Client: The target is a bacterial polymerase nucleotidyl transferase domain-containing protein: MQASDRQIVSEFRDRLKNIASILDLRIFGSRAEGNAREESDLDVFIKLSDLDRPLREKIHDLAWEVGFEYDRVISTFVVTEAQLQTEAVGASPLLTKVFEEGIVVT

The starting nanobody, numbered sequentially along the chain, is: QVQLQESGGGLVQAGGSLRLSCTTSGRTSSIAIISWFRQAPGEEREFVGAILWSGDPTYYADSVKGRFTISRDNAKNTFYLQMNSLKTEDTAVYYCAAAERESARTPDKIDYWGQGTQVTVSS

Here is the predicted structure of the unmutated complex.
Amino acid sequence: MQASDRQIVSEFRDRLKNIASILDLRIFGSRAEGNAREESDLDVFIKLSDLDRPLREKIHDLAWEVGFEYDRVISTFVVTEAQLQTEAVGASPLLTKVFEEGIVVT
Amino acid sequence: QVQLQESGGGLVQAGGSLRLSCTTSGRTSSIAIISWFRQAPGEEREFVGAILWSGDPTYYADSVKGRFTISRDNAKNTFYLQMNSLKTEDTAVYYCAAAERESARTPDKIDYWGQGTQVTVSS
Repeated sequence: MQASDRQIVSEFRDRLKNIASILDLRIFGSRAEGNAREESDLDVFIKLSDLDRPLREKIHDLAWEVGFEYDRVISTFVVTEAQLQTEAVGASPLLTKVFEEGIVVT
Repeated sequence: QVQLQESGGGLVQAGGSLRLSCTTSGRTSSIAIISWFRQAPGEEREFVGAILWSGDPTYYADSVKGRFTISRDNAKNTFYLQMNSLKTEDTAVYYCAAAERESARTPDKIDYWGQGTQVTVSS
């Protein structure tokens, strides 16, 4: 595939703006499995102001549609500002990695 | 461990319609998407469209967009490819395909194949 990771995620972000108020969006490069292929998942962290189940489903569907266009899997980790304020940073290794290593896509 | 069986192929006049069926069986809990591919003689298998196992959303190749529709039966074990406004270039063997990943646009990412059903569009 020729499209860069940033290009794919930028298209996803642009479409996501039509259905949600995005507070923060980042690519984080962590591979969950040591046997990842060259077309490994694009891990995307999304912070929103508000999130309900219909919106969570729309985000998943959108990530699938955009990923499918580029023959990639976009994996999303979606939180709200309120959820982050109730969690200690040191208690979530995933969130620590996102904030330390994540690439902001504005 | 997953079986796919296509049916509904046949001969149809250009401009006509045809509906293909794909019946799934076996251990389908691992399936993320169902897709349709087609292969004309002497050509490689070509992506037609895909649907998430849940039945929504769908994605289509540009060559069939607006003419073909993929849907899922209420009983959850049958998927359909409704083909409208058929053209002679739609003549091919049509394959139902299943993948365990949510991205499987190319044949090498497909985990299970049906045996195919012939569609012939006459002018």

Consultant: The structures and binding effects discussed here are all computed predictions, not measurements.

Client: The first step is R105E in the binder's CDR3. R105 rests against target F68 and D71, hydrogen-bonds to the backbone of E69, and uses its own backbone to bond to D71. What happens?

Consultant: It underperforms the starting sequence by a wide margin in silico and is set aside. No reliable binding pose emerges. The likely problem is charge reversal, which would put a carboxylate beside the target's acidic E69 and D71.

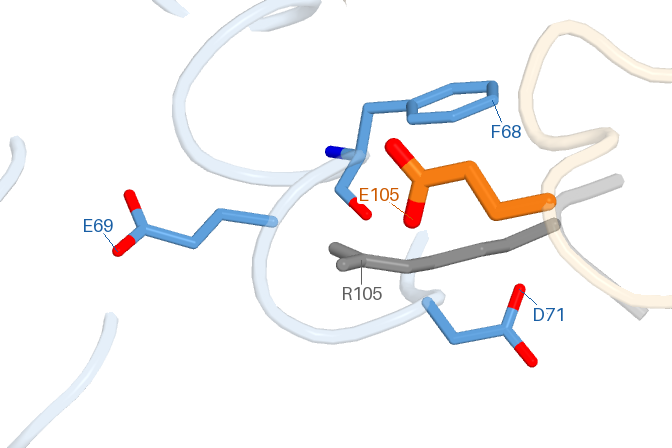
R105E is overlaid on the starting pose near target F68, E69 and D71, with the old side chain gray, the new one orange and target residues blue. Each close-up shows one of several predicted models, with close polar atoms joined by dashes; the discussion ignores those that don't recur across predictions.

Client: What about P57A in CDR2? The proline lies against target D61 and W64.

Consultant: This substitution outperforms the start in silico, so the variant becomes the parent sequence, the one later steps build on. Alanine touches the same residues, so contacts alone don't explain the gain. Removing the proline ring may let the loop settle more comfortably against the target helix.

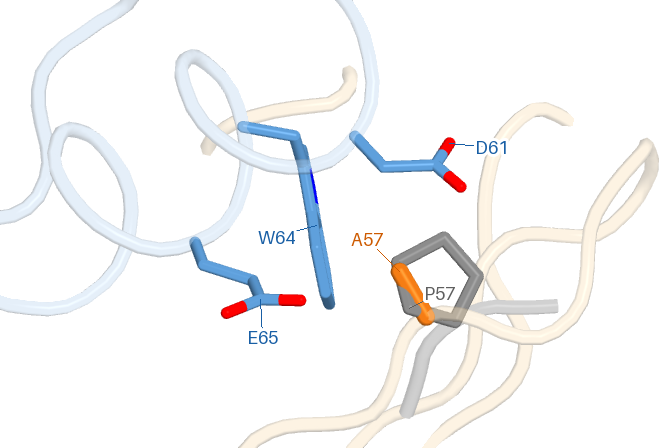
P57A is shown with target D61, W64 and E65.

Client: In CDR3, K109 forms a salt bridge with target D71. How does K109T fare?

Consultant: It falls far below the parent sequence in silico, and lysine stays. The complex cannot be placed with confidence. Threonine is short and neutral, so it presumably offers neither the reach nor the charge to pair with that aspartate.

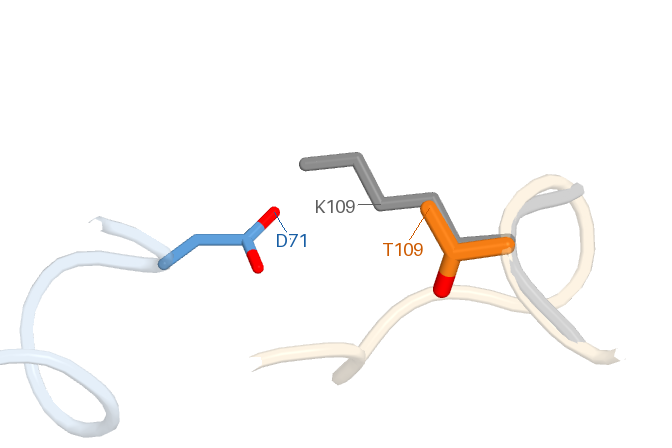
K109T is overlaid on the parent pose beside target D71.

Client: And E102A? This CDR3 glutamate hydrogen-bonds to target H60 and leans on W64, to which its backbone also bonds.

Consultant: The two are about level in silico, so the parent sequence keeps E102. Alanine retains only the backbone bond to target W64, and binder S103 and R105 each lose a hydrogen bond to target D71. That suggests the glutamate side chain brings little net benefit.

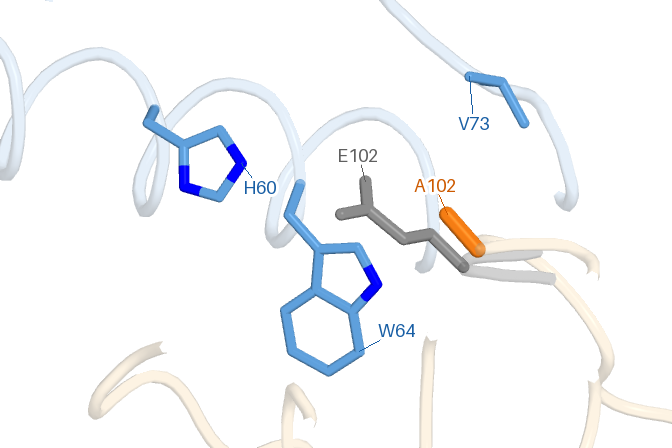
E102A appears alongside target H60, W64 and V73.

Client: Back in CDR2, L52 sits against target W64. What does L52S do?

Consultant: In silico it underperforms severely, and leucine is retained. There is no trustworthy pose from which to read new contacts. A small polar serine probably cannot cover the tryptophan's broad ring as the hydrophobic leucine does.

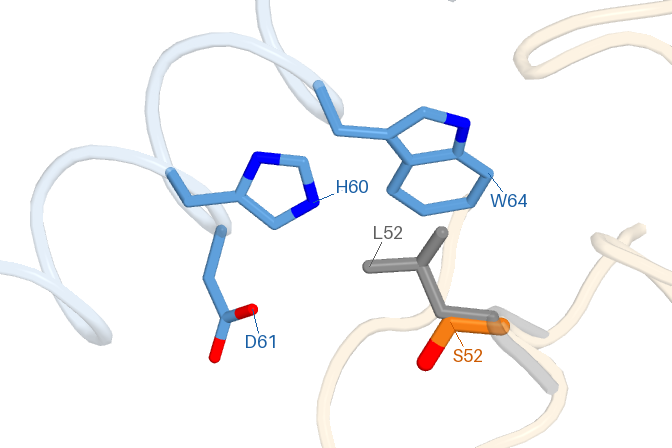
L52S is superimposed on the parent pose with target H60, D61 and W64.

Client: The next step is R105S. In the parent sequence, the arginine contacts target F68 and D71, bonds to the backbones of F68 and E69, and bonds through its own backbone to D71.

Consultant: Serine underperforms heavily in silico and is dropped. Again the binding pose is unresolved. Since serine adds no negative charge, repulsion alone cannot account for the losses at this position. Arginine itself seems to matter, through its length, positive charge or hydrogen bonding.

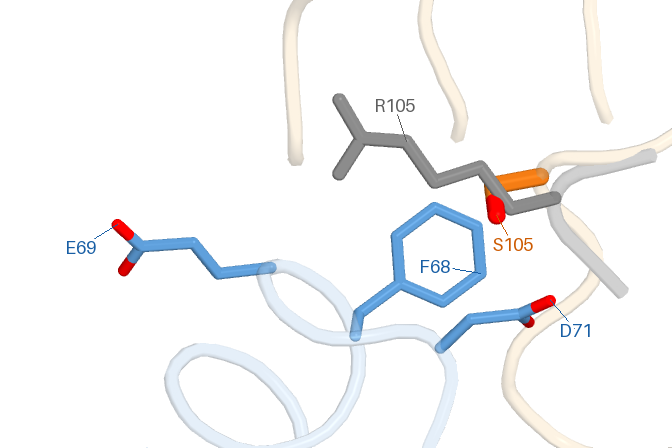
R105S is placed on the parent pose near target F68, E69 and D71.

Client: How about I33V in CDR1, where isoleucine touches both W64 and F68 of the target?

Consultant: Valine outperforms isoleucine in silico and joins A57 in the parent sequence. It touches only target W64. In CDR3, E102 now meets target V73 and A104 meets target F68, while S103 loses its hydrogen bonds to target D71 and R72, and binder D108 comes near the similarly charged D71. With such mixed changes the cause is unclear, though a smaller hydrophobic residue may let CDR3 seat differently.

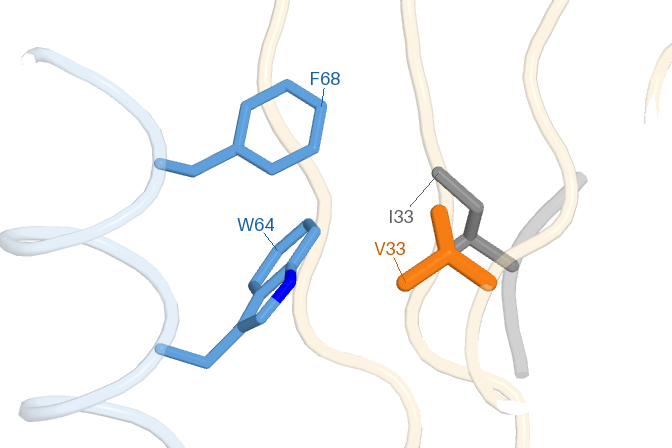
I33V is drawn with target W64 and F68.

Client: Binder R105 now lies against target F68 and D71, still bonding to D71 through its backbone. What comes of R105W?

Consultant: The result is a large underperformance in silico, with no dependable pose, so arginine remains. Bulk is apparently not enough. An acidic, a small polar and a large aromatic residue all fall well short, which points to a need for a flexible, positive side chain by this acidic patch.

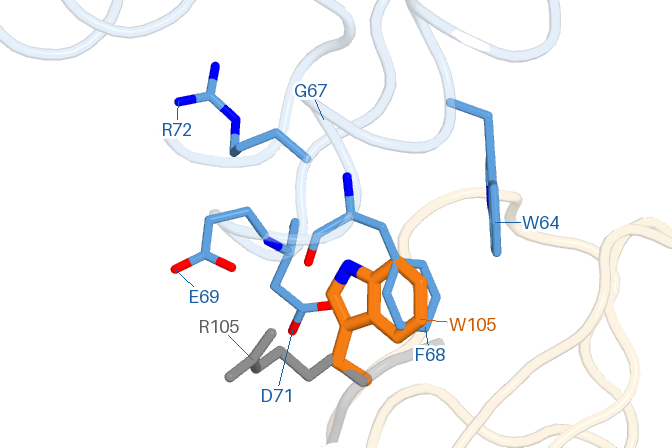
R105W is overlaid on the parent pose among target residues including F68, E69 and D71.

Client: D56 in CDR2 has no consistent target contact in the parent sequence. Does D56S change anything?

Consultant: It outperforms in silico and is carried forward with V33 and A57. The serine hydrogen-bonds to target D61, while binder E102 loses touch with target V73. In the starting design, the binder's aspartate lies close to D61, so the substitution plausibly trades a repulsion between acids for a hydroxyl that can donate a hydrogen bond.

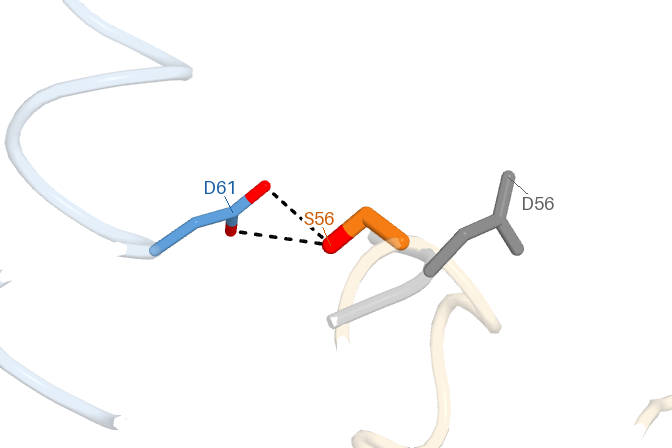
D56S is shown next to target D61.

Client: Binder L52 now contacts target H60 as well as W64. What is the prediction for L52P?

Consultant: Proline greatly underperforms leucine in silico and is not kept. It touches target W64 but not H60. Binder V33 shifts from target W64 to F68, and binder E102 loses its bonds to H60 and W64, although binder R105 gains one to the backbone of target E69. Proline's short reach and constrained backbone probably disturb the fit around the tryptophan.

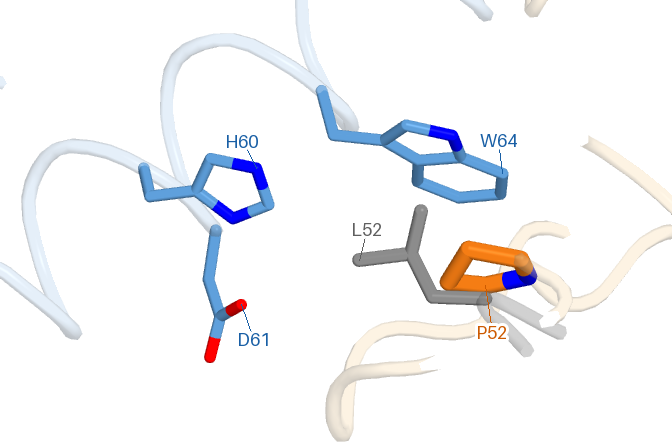
L52P appears with target H60, D61 and W64.

Client: In CDR3, T106 hydrogen-bonds to target D71. What happens with T106A?

Consultant: Performance in silico is essentially unchanged, and the parent sequence keeps threonine. Alanine bonds to target D71 through its backbone, so the threonine hydroxyl looks dispensable.

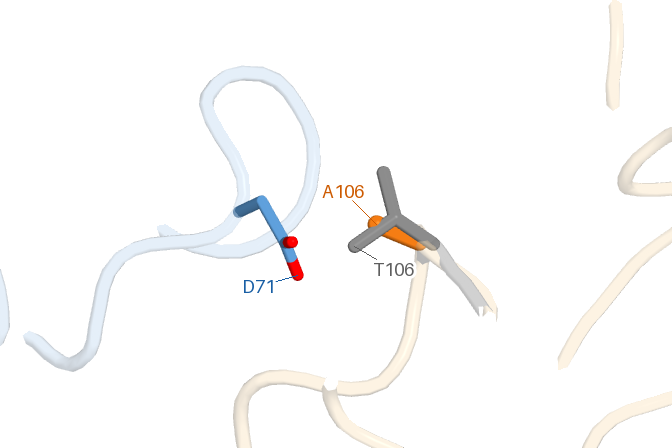
T106A is pictured beside target D71.

Client: Nearby in the same loop, S103 rests on target D71 and R72. How does S103F compare?

Consultant: It underperforms sharply in silico, so serine stays. The phenylalanine lies instead against target W64, G67, F68 and V73. Binder A57 gains contact with target E65, and binder R105 bonds to the F68 backbone. But the binder's V33 leaves W64, its A104 leaves F68, and its R105 loses the backbone bond to D71. The ring seems to take surface that its neighbors already use, so new contacts need not mean a better fit.

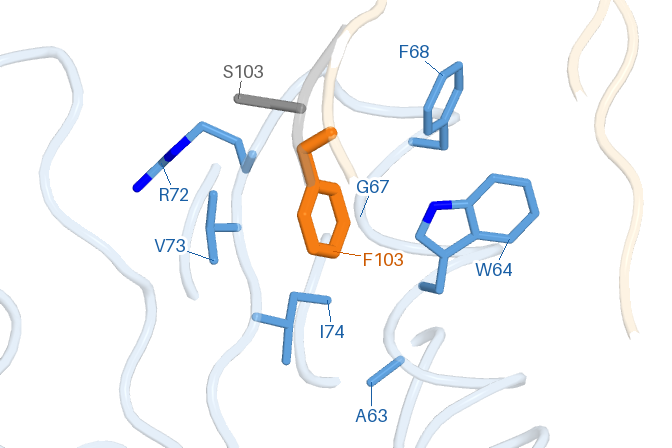
S103F is shown among target residues including W64, G67, F68, R72 and V73.

Client: What about L52V, again replacing the leucine that touches target H60 and W64?

Consultant: Valine underperforms in silico, though less drastically than serine or proline, and L52 is retained. It keeps the contact with target W64 and loses H60. Together these substitutions suggest that the position needs both hydrophobic character and leucine's length.

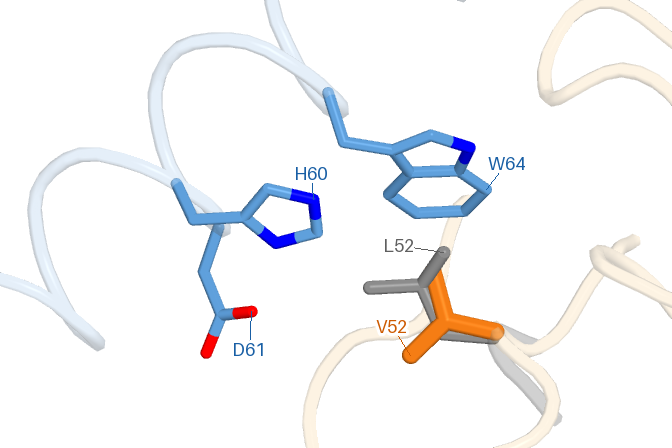
L52V is drawn with target H60, D61 and W64.

Client: A57P restores the starting residue in CDR2, where alanine lies against target D61 and W64. How does it do in this background?

Consultant: The reversal underperforms the parent sequence in silico, so alanine holds its place. Proline touches the same residues, but binder S56 loses its bond to target D61 and binder V33 comes off target W64. This agrees with the earlier step and suggests that proline restricts how the loop seats.

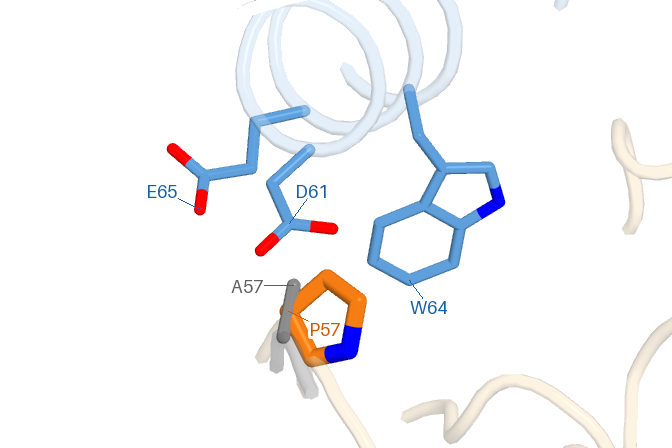
A57P appears next to target D61, W64 and E65.

Client: And E102V? The binder's glutamate still bonds to target H60, and meets W64 through both close contact and a backbone bond.

Consultant: In silico, this one underperforms, leaving E102 in place. Valine keeps both interactions with target W64 and adds V73, but loses H60. Binder A57 picks up target E65 and binder R105 bonds to the F68 backbone, while binder S103 and A104 stop resting on target D71, R72 and F68. Because alanine is tolerated in an earlier parent sequence, the missing H60 bond is an unlikely sole cause. Valine's branched shape may displace the neighboring stretch of CDR3.

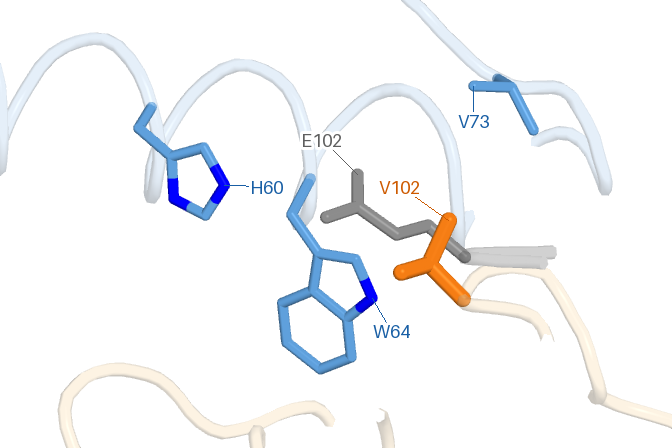
E102V is pictured with target H60, W64 and V73.

Client: A50 in CDR2 touches target W64 and F68. What does A50I give?

Consultant: It gives a variant that underperforms in silico and is not adopted. Isoleucine meets the same aromatic residues, and binder R105 gains a bond to the F68 backbone. However, binder V33 loses target W64, and binder S103 loses target D71 and R72. The extra bulk probably crowds a space that alanine already fills.

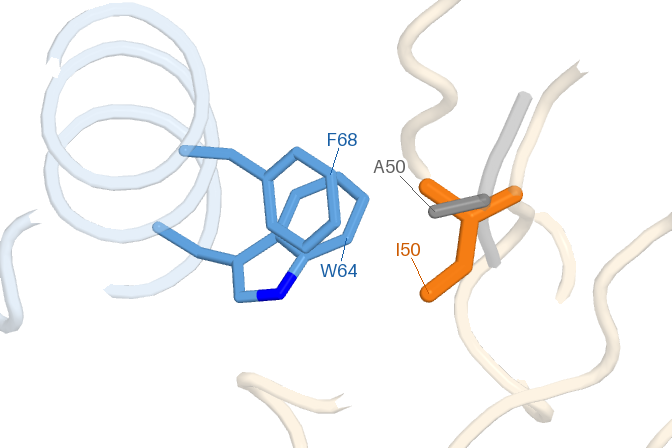
A50I is shown against target W64 and F68.

Client: Which sequence ranks highest overall?

Consultant: The one carrying I33V, D56S and P57A far outperforms the start in silico, with moderate confidence in its predicted interface. Its sequence is: QVQLQESGGGLVQAGGSLRLSCTTSGRTSSIAVISWFRQAPGEEREFVGAILWSGSATYYADSVKGRFTISRDNAKNTFYLQMNSLKTEDTAVYYCAAAERESARTPDKIDYWGQGTQVTVSS

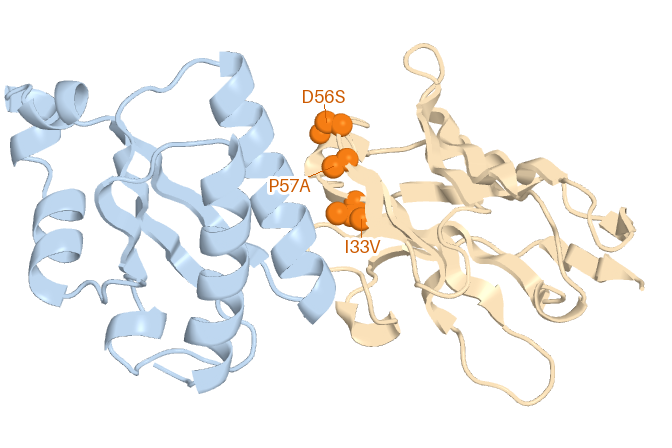
The whole final complex shows the target in pale blue and the binder in pale orange, with side chains that differ from the start as orange spheres.

Client: What does this target want from a binder?

Consultant: The predictions favor a closely fitted hydrophobic surface over the target's helical W64 and F68, with leucine at binder position 52, valine at 33, and alanine at 50 and 57. Binder F47 and Y59 also cover this patch, though no step tests them. For the target's acidic residues, they favor serine at binder position 56 facing D61, and the long, positive R105 and K109 near D71. Binder positions 102 and 106 each tolerate alanine.

They disfavor replacing either of those basic residues, shortening L52, putting proline at 52 or 57, placing valine at 102, or adding bulk with isoleucine at 50 or phenylalanine at 103.